The target is a transcriptional regulator from Natronolimnohabitans.

Target sequence: MGQLRTELYDSLSNHHRRRLLLELLTESPRTASISRVDDETERLEFHHVHLPKLDDYGFIEWHRSLCCIERGPRFDDARPILEQVAADTDRFSTCN

Starting minibinder sequence: DESSEDALLGKVFEVILDSLEFQNEHGIKDEEFIEQIRKVFSFFISFLDNDDADYPLSELIEAAEYLQKPRKELQ

Predicted starting complex, target first:
């Protein structure tokens, strides 16, 4: 599997990373705050693991001092896949 | 074995990506094919979110293989 495909797989393999990328399809820039996450451990992991990983891949651009996240320079490499997932997410929403 | 399972999941992901690229390159508007891609991808995502790997890896692999067949026969 090529490097881009490996990076995409890794990015989408975690629920929080996948959700962030999906939200950036329709809202960019957005706040880096995940105050709506109920679990303190998940909040720490998000900022310590997930944001740095996506920023390193270039799928997001994380401005730590502004607490802001934008689509990164390589976001368009992920966009076709994210659009496919977003279509399914709408279907899952109706099951809640 | 984690490495074996990761290799299989990686192959499923590649089939999904290949199918999306095939659709885009050929301008395919076939709703059945598009829906098949969506179903396999949805299944793949559900599998990633569920640590109980015994829940249906074989079915996910079958779905990915089914997604490949129409493309190969239509070539």
């Amino acid at each position: 599997m090529g490097q881009l495909r490996t990076e995409l797989y890794d990015s989408l393999s975690n629920h929080h990373r996948r959700r962030l990328l999906l939200e950036l399809l329709t809202e960019s820039p957005r706040t880096a705050s995940i105050s709506r996450v109920d679990d303190e451990t998940e909040r720490l992991e998000f900022h310590h693991v997930h944001l740095p990983k996506l920023d390193d891949y270039g799928f997001i651009e994380w401005h730590r001092s502004l607490c802001c996240i934008e689509r990164g320079p390589r976001f368009d490499d992920a966009r076709p896949i994210l659009e496919q997932v977003a279509a399914d997410t709408d279907r899952f929403s109706t099951c809640n | 074995d984690e490495s074996s399972e990761d290799a299989l999941l990686g192959k499923v992901f590649e089939v999904i990506l290949d199918s999306l690229e095939f659709q885009n390159e050929h301008g395919i508007k076939d709703e059945e094919f598009i829906e098949q891609i969506r179903k396999v991808f949805s299944f793949f995502i559900s599998f990633l979110d569920n640590d109980d790997a015994d829940y249906p890896l074989s079915e996910l692999i079958e779905a990915a293989e089914y997604l490949q067949k129409p493309r190969k026969e239509l070539q």

All structures and changes in binding described here are computational predictions, and none has been checked by experiment.

## Positions 20, 35 and 48

What happens when the starting binder receives p.Leu20Asn, p.Glu35Tyr and p.Leu48Thr together?

Predicted affinity decreases sharply, and the variant cannot be placed reliably on the target. Originally, Leu20 rests against target Ile81 and Gln84, Glu35 forms a salt bridge with target Arg91, and Leu48 lies on target Ser13. Losing either the charge pair or the leucine packing could be responsible. The starting design remains the running best.

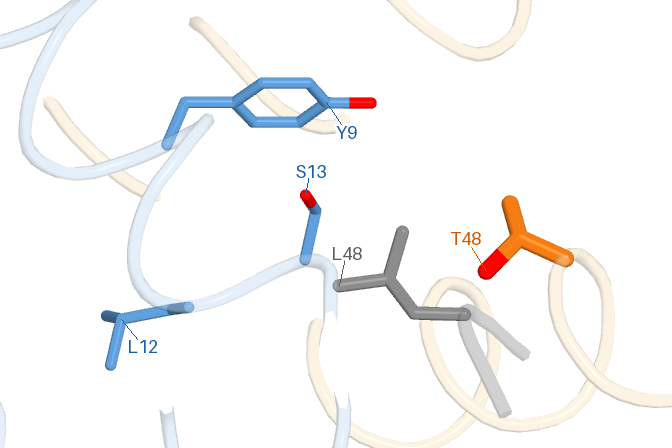
Binder p.Leu48Thr, overlaid on the earlier pose near target Tyr9, Leu12 and Ser13, with the old side chain gray, the new one orange and target residues blue. In every panel, a dashed line is a polar contact in that particular model; the text follows the consensus of the predictions, so the two can differ.

## Methionine at 48

How does p.Leu48Met fare alone?

Computed binding is essentially unchanged. Methionine keeps leucine's contact with target Ser13 and also reaches Tyr9. A flexible hydrophobic chain seems to fit here without offering an advantage, so Leu48 stays.

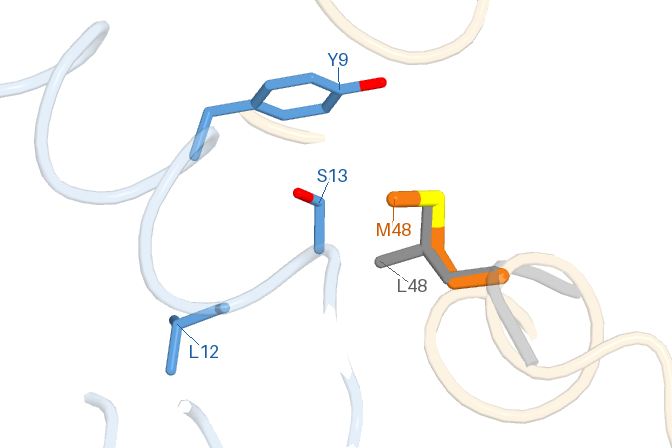
Binder p.Leu48Met beside target Tyr9, Leu12 and Ser13.

## Isoleucine at 14

What does p.Glu14Ile do in the binder's first helix?

It is predicted to weaken binding greatly. Glu14 lies against target Met1, which might seem a good partner for a hydrophobic residue, yet no dependable complex emerges with isoleucine. The site may prefer a polar side chain, and the substitution is dropped.

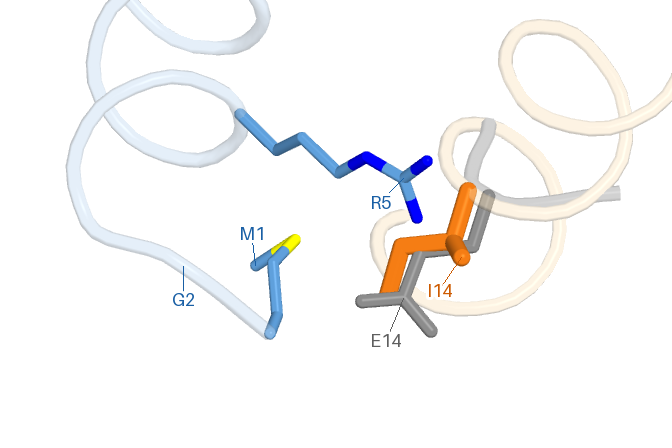
Binder p.Glu14Ile near target Met1, Gly2 and Arg5.

## Tyrosine at 48

What is the effect of p.Leu48Tyr?

Computed binding goes down steeply, leaving the binding mode uncertain. Since leucine and methionine both fit against target Ser13, the rigid, bulkier ring may simply lack room. The running best keeps Leu48.

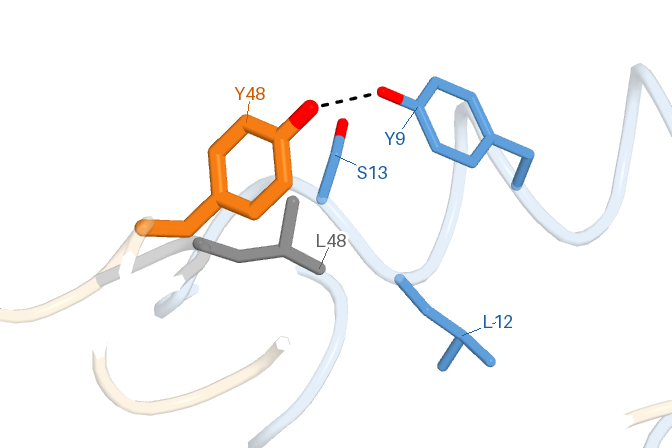
Binder p.Leu48Tyr with target Tyr9, Leu12 and Ser13.

## Glutamate at 20

How does the binder respond to p.Leu20Glu?

Predicted affinity decreases drastically, with no trustworthy placement on the target. Leu20 covers target Ile81 and Gln84, and a carboxylate there would probably give up water without gaining a charge partner. This fits the earlier loss involving polar Asn20. Leucine is retained.

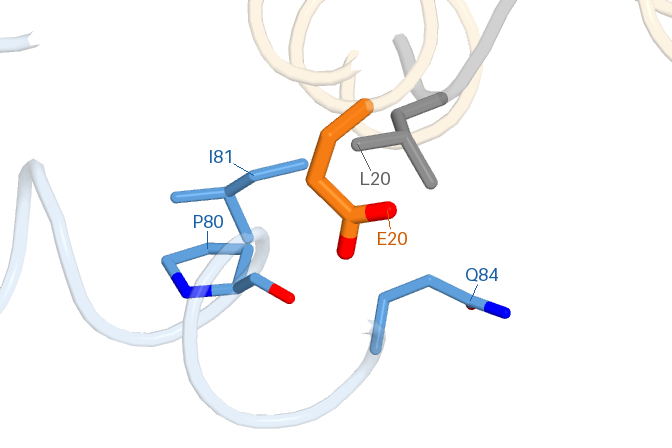
Binder p.Leu20Glu facing target Pro80, Ile81 and Gln84.

## Leucine at 14

What follows from p.Glu14Leu?

Computed binding goes down, though less than with isoleucine. The modelled complex is again unreliable, so nothing can be said to replace glutamate's contact with target Met1. Both results suggest that hydrophobic bulk is unhelpful here, and isoleucine's branching near the backbone may add a further cost. Glu14 stays in the running best.

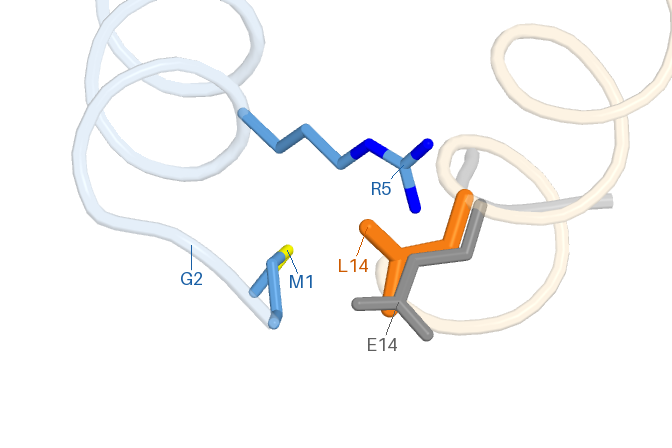
Binder p.Glu14Leu near target Met1, Gly2 and Arg5.

## Tyrosine at 18

What comes of p.Asp18Tyr?

The substitution is predicted to weaken binding severely, and the variant finds no convincing docked position. Binder Asp18, like Glu21 along the same helix, forms a salt bridge with target Arg5. Neutral tyrosine cannot supply that charge pairing, a likely reason for the loss. Aspartate is kept.

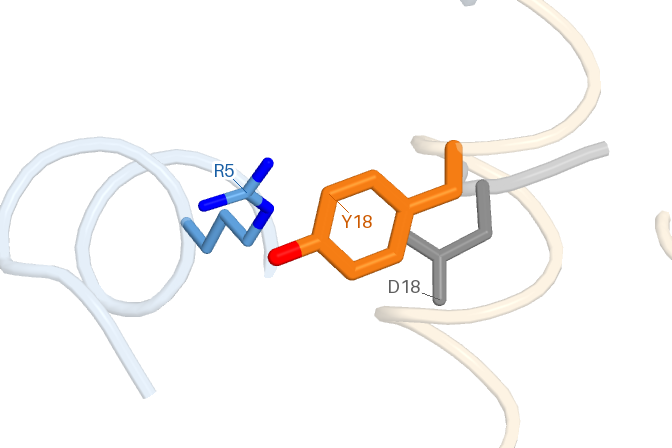
Binder p.Asp18Tyr next to target Arg5.

## Leucine at 41

What does p.Phe41Leu do in the binder's second helix?

Predicted affinity increases. Leucine touches the same target residues as phenylalanine: Ile81, Gln84 and Val85. Nearby, binder Arg38 gains a hydrogen bond to target Gln84 and contact with Ala87, while binder Ile45 reaches target Val85. The smaller hydrophobic side chain may let the helices settle together more snugly. This variant becomes the running best.

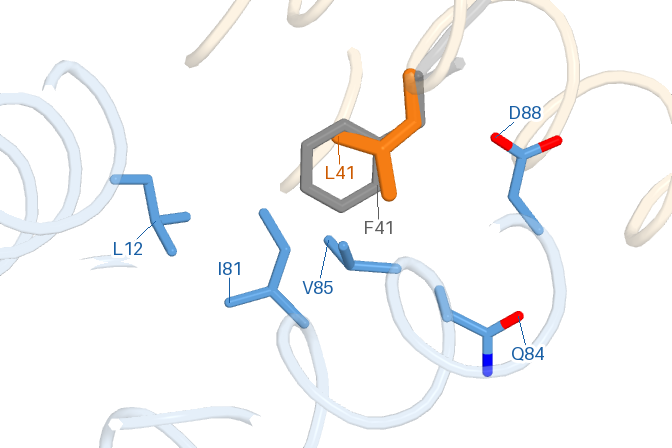
Binder p.Phe41Leu among target Leu12, Ile81, Gln84, Val85 and Asp88.

## Positions 10, 44 and 49

How do p.Gly10Ile, p.Phe44Trp and p.Asp49Gln act together?

They are predicted to weaken binding by a wide margin, and the arrangement of the complex becomes doubtful. Beforehand, Gly10 only grazes target Met1, Phe44 leans on target Tyr9, and Asp49 pairs with target Arg18. Glutamine removes that salt bridge, while isoleucine and tryptophan could crowd the interface. Their effects cannot be separated, and none is carried forward.

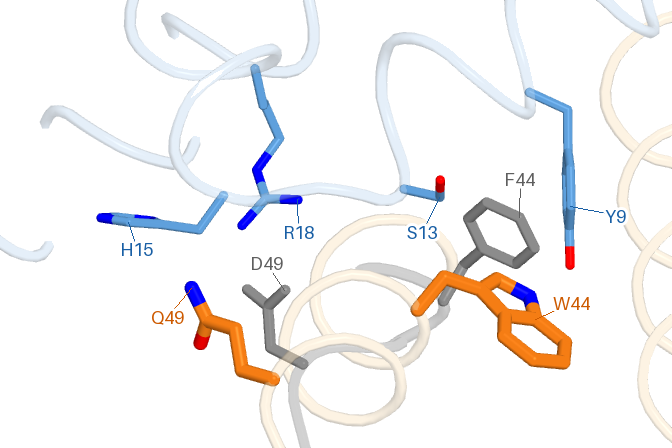
Binder p.Phe44Trp and p.Asp49Gln, overlaid on the earlier pose near target Tyr9, Ser13, His15 and Arg18.

## Positions 10, 14 and 45

What about combining p.Gly10Lys, p.Glu14Ser and p.Ile45Phe?

Computed binding goes up. Lys10 stretches across target Met1 and Tyr9, where glycine made almost no contact. Ser14 trades glutamate's Met1 contact for hydrogen bonding with target Arg5, including a backbone interaction, which fits a polar preference at this position. Phe45 keeps isoleucine's contacts with target Arg18 and Val85 and extends to Leu12. Binder Asp6 also gains a hydrogen bond to target Tyr9. All three substitutions enter the running best, with no way to credit one alone.

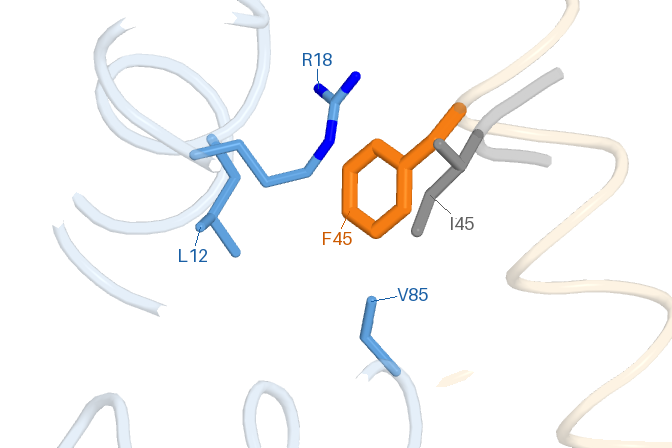
Binder p.Ile45Phe beside target Leu12, Arg18 and Val85.

## Methionine at 70

What is the result of p.Pro70Met, in the binder's third helix?

It is predicted to strengthen binding, although neither residue has lasting contact with the target. Elsewhere, binder Ile37 now meets target Gln84, and binder Arg38 shifts from target Gln84 and Ala87 to Asp88. Proline disrupts helical hydrogen bonding, so replacing it may steady the fold, but the contacts offer no direct explanation. Met70 joins the running best.

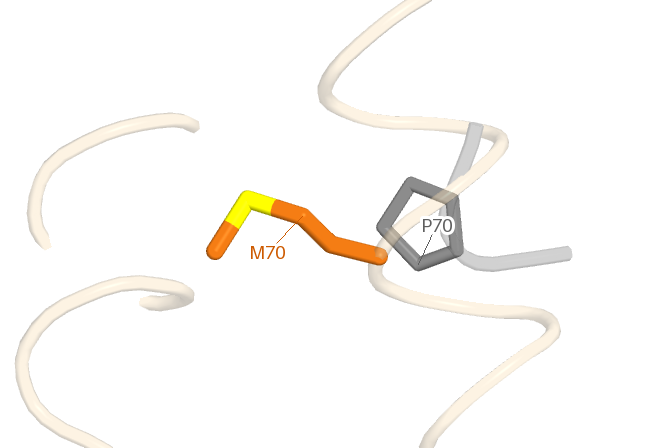
Binder p.Pro70Met, with no target residue close enough to draw.

## Positions 11, 23 and 37

How does a variant with p.Lys11Glu, p.Gln23Lys and p.Ile37Leu compare?

Predicted affinity increases. Lys23 donates a hydrogen bond to target Gln84, which glutamine did not steadily reach, while Leu37 mostly gives up isoleucine's contact with that residue. Position 11 stays clear of the target, and binder Leu20 gains contact with target Pro80. The new hydrogen bond plausibly helps, but it is not tested separately. All three pass into the running best.

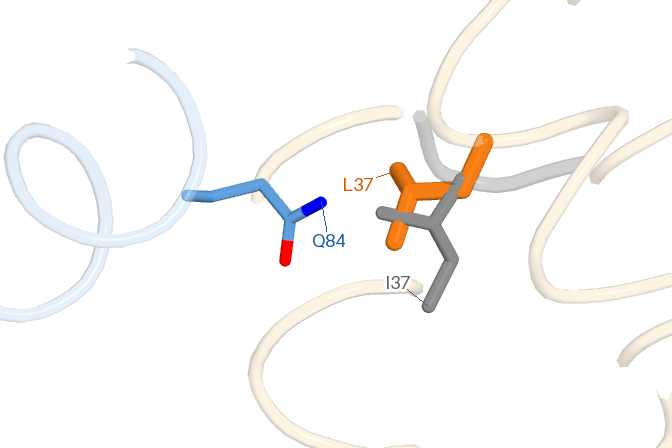
Binder p.Ile37Leu near target Gln84.

## Isoleucine at 12

What does p.Val12Ile bring?

Computed binding stays about level. Neither side chain engages the target consistently, and one extra carbon changes the chemistry little. The running best keeps Val12.

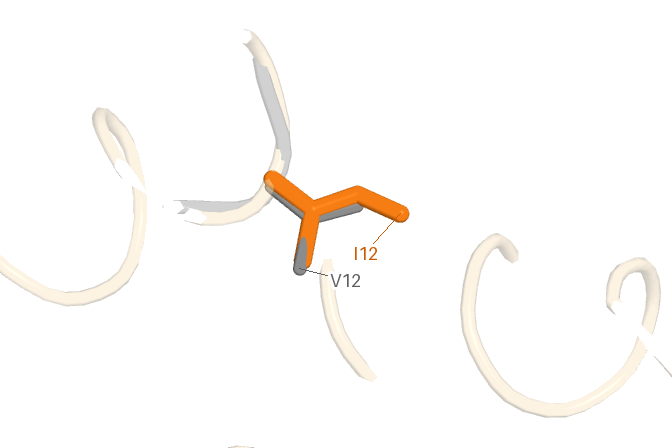
Binder p.Val12Ile, with no target residue within drawing range.

## Lysine at 31

How does the charge reversal p.Glu31Lys affect the design?

Predicted affinity hardly moves. Position 31 has no stable target contact with either charge, which may explain the tolerance. Binder Arg38 loses its contact with target Arg91 at no evident cost. The substitution is not adopted.

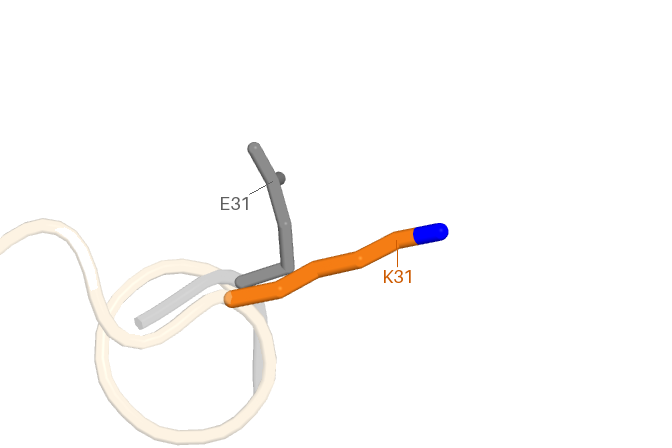
Binder p.Glu31Lys, with no target residue nearby to show.

## Proline at 6

What happens with p.Asp6Pro?

Binding is predicted to remain much the same. Proline merely brushes target Tyr9, losing aspartate's hydrogen bond. The backbone hydrogen bond between binder Ser14 and target Arg5 also disappears, as does binder Arg38's contact with target Arg91. These interactions appear dispensable in this variant, and proline is often tolerated near the start of a helix. With no gain, Asp6 stays.

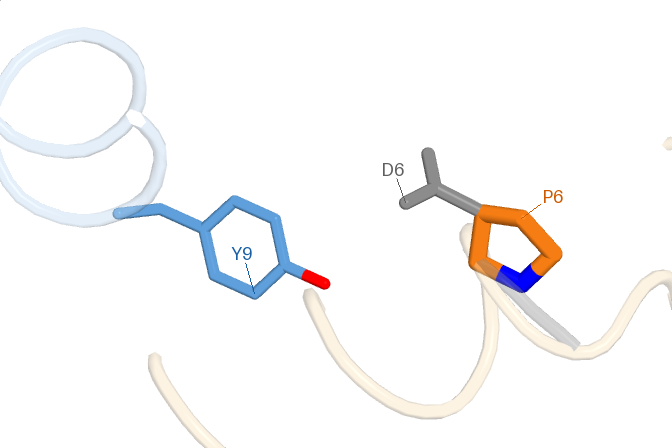
Binder p.Asp6Pro next to target Tyr9.

## Positions 9, 48 and 56

What do p.Leu9Met, p.Leu48Ala and p.Pro56Val do in combination?

Computed binding goes down substantially. Met9 preserves leucine's contact with target Tyr9, but Ala48 scarcely reaches target Ser13, and binder Leu20 loses target Pro80. Position 56, in a loop, remains away from the target. A gap left by alanine would fit the apparent need for a medium-sized hydrophobic residue at 48, though the other substitutions may contribute. The running best is unchanged.

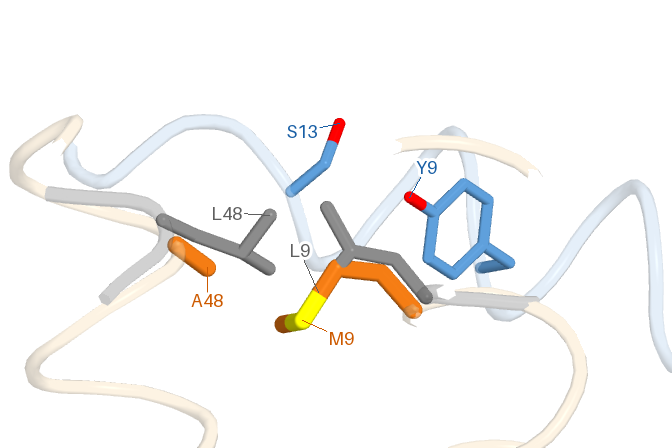
Binder p.Leu9Met and p.Leu48Ala beside target Tyr9 and Ser13.

## The resulting design

The best design overall carries p.Gly10Lys, p.Lys11Glu, p.Glu14Ser, p.Gln23Lys, p.Ile37Leu, p.Phe41Leu, p.Ile45Phe and p.Pro70Met. Its predicted affinity is far higher than that of the starting binder, and its interface is modelled with confidence.

Final sequence: DESSEDALLKEVFSVILDSLEFKNEHGIKDEEFIEQLRKVLSFFFSFLDNDDADYPLSELIEAAEYLQKMRKELQ

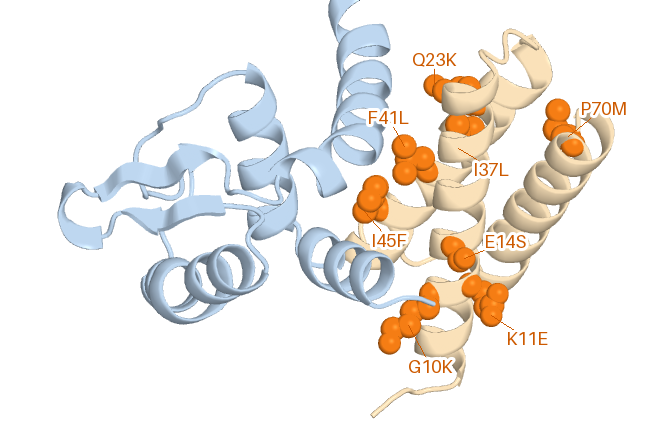
The whole final complex, with the target pale blue, the binder pale orange and side chains that differ from the start as orange spheres.

## What does this target want from a binder?

The predictions favor hydrophobic packing from the binder's first two helices. Binder Leu9, Phe13 and Phe44 gather around target Tyr9, while Leu17 and Leu20 cover target Ile81. Leucine is preferred to phenylalanine at 41, against target Gln84 and Val85. Position 48, over target Ser13, suits leucine or methionine.

Acidic residues meet the target's arginines: binder Asp18 and Glu21 pair with Arg5, and Asp49 with Arg18. Of these, only Asp18 is tested alone. Further predicted gains, each from a group of substitutions, come with small polar Ser14 by target Arg5, long Lys10 over Met1 and Tyr9, aromatic Phe45 reaching Leu12, and Lys23 hydrogen bonding to Gln84. Away from the interface, methionine is favored over proline at 70.

The predictions argue against isoleucine or leucine at binder position 14, tyrosine at 18 or 48, and glutamate at 20. Asparagine at 20, shorter side chains at 48, tryptophan at 44 and loss of the charge at 49 also deserve caution, though that evidence comes only from combined substitutions.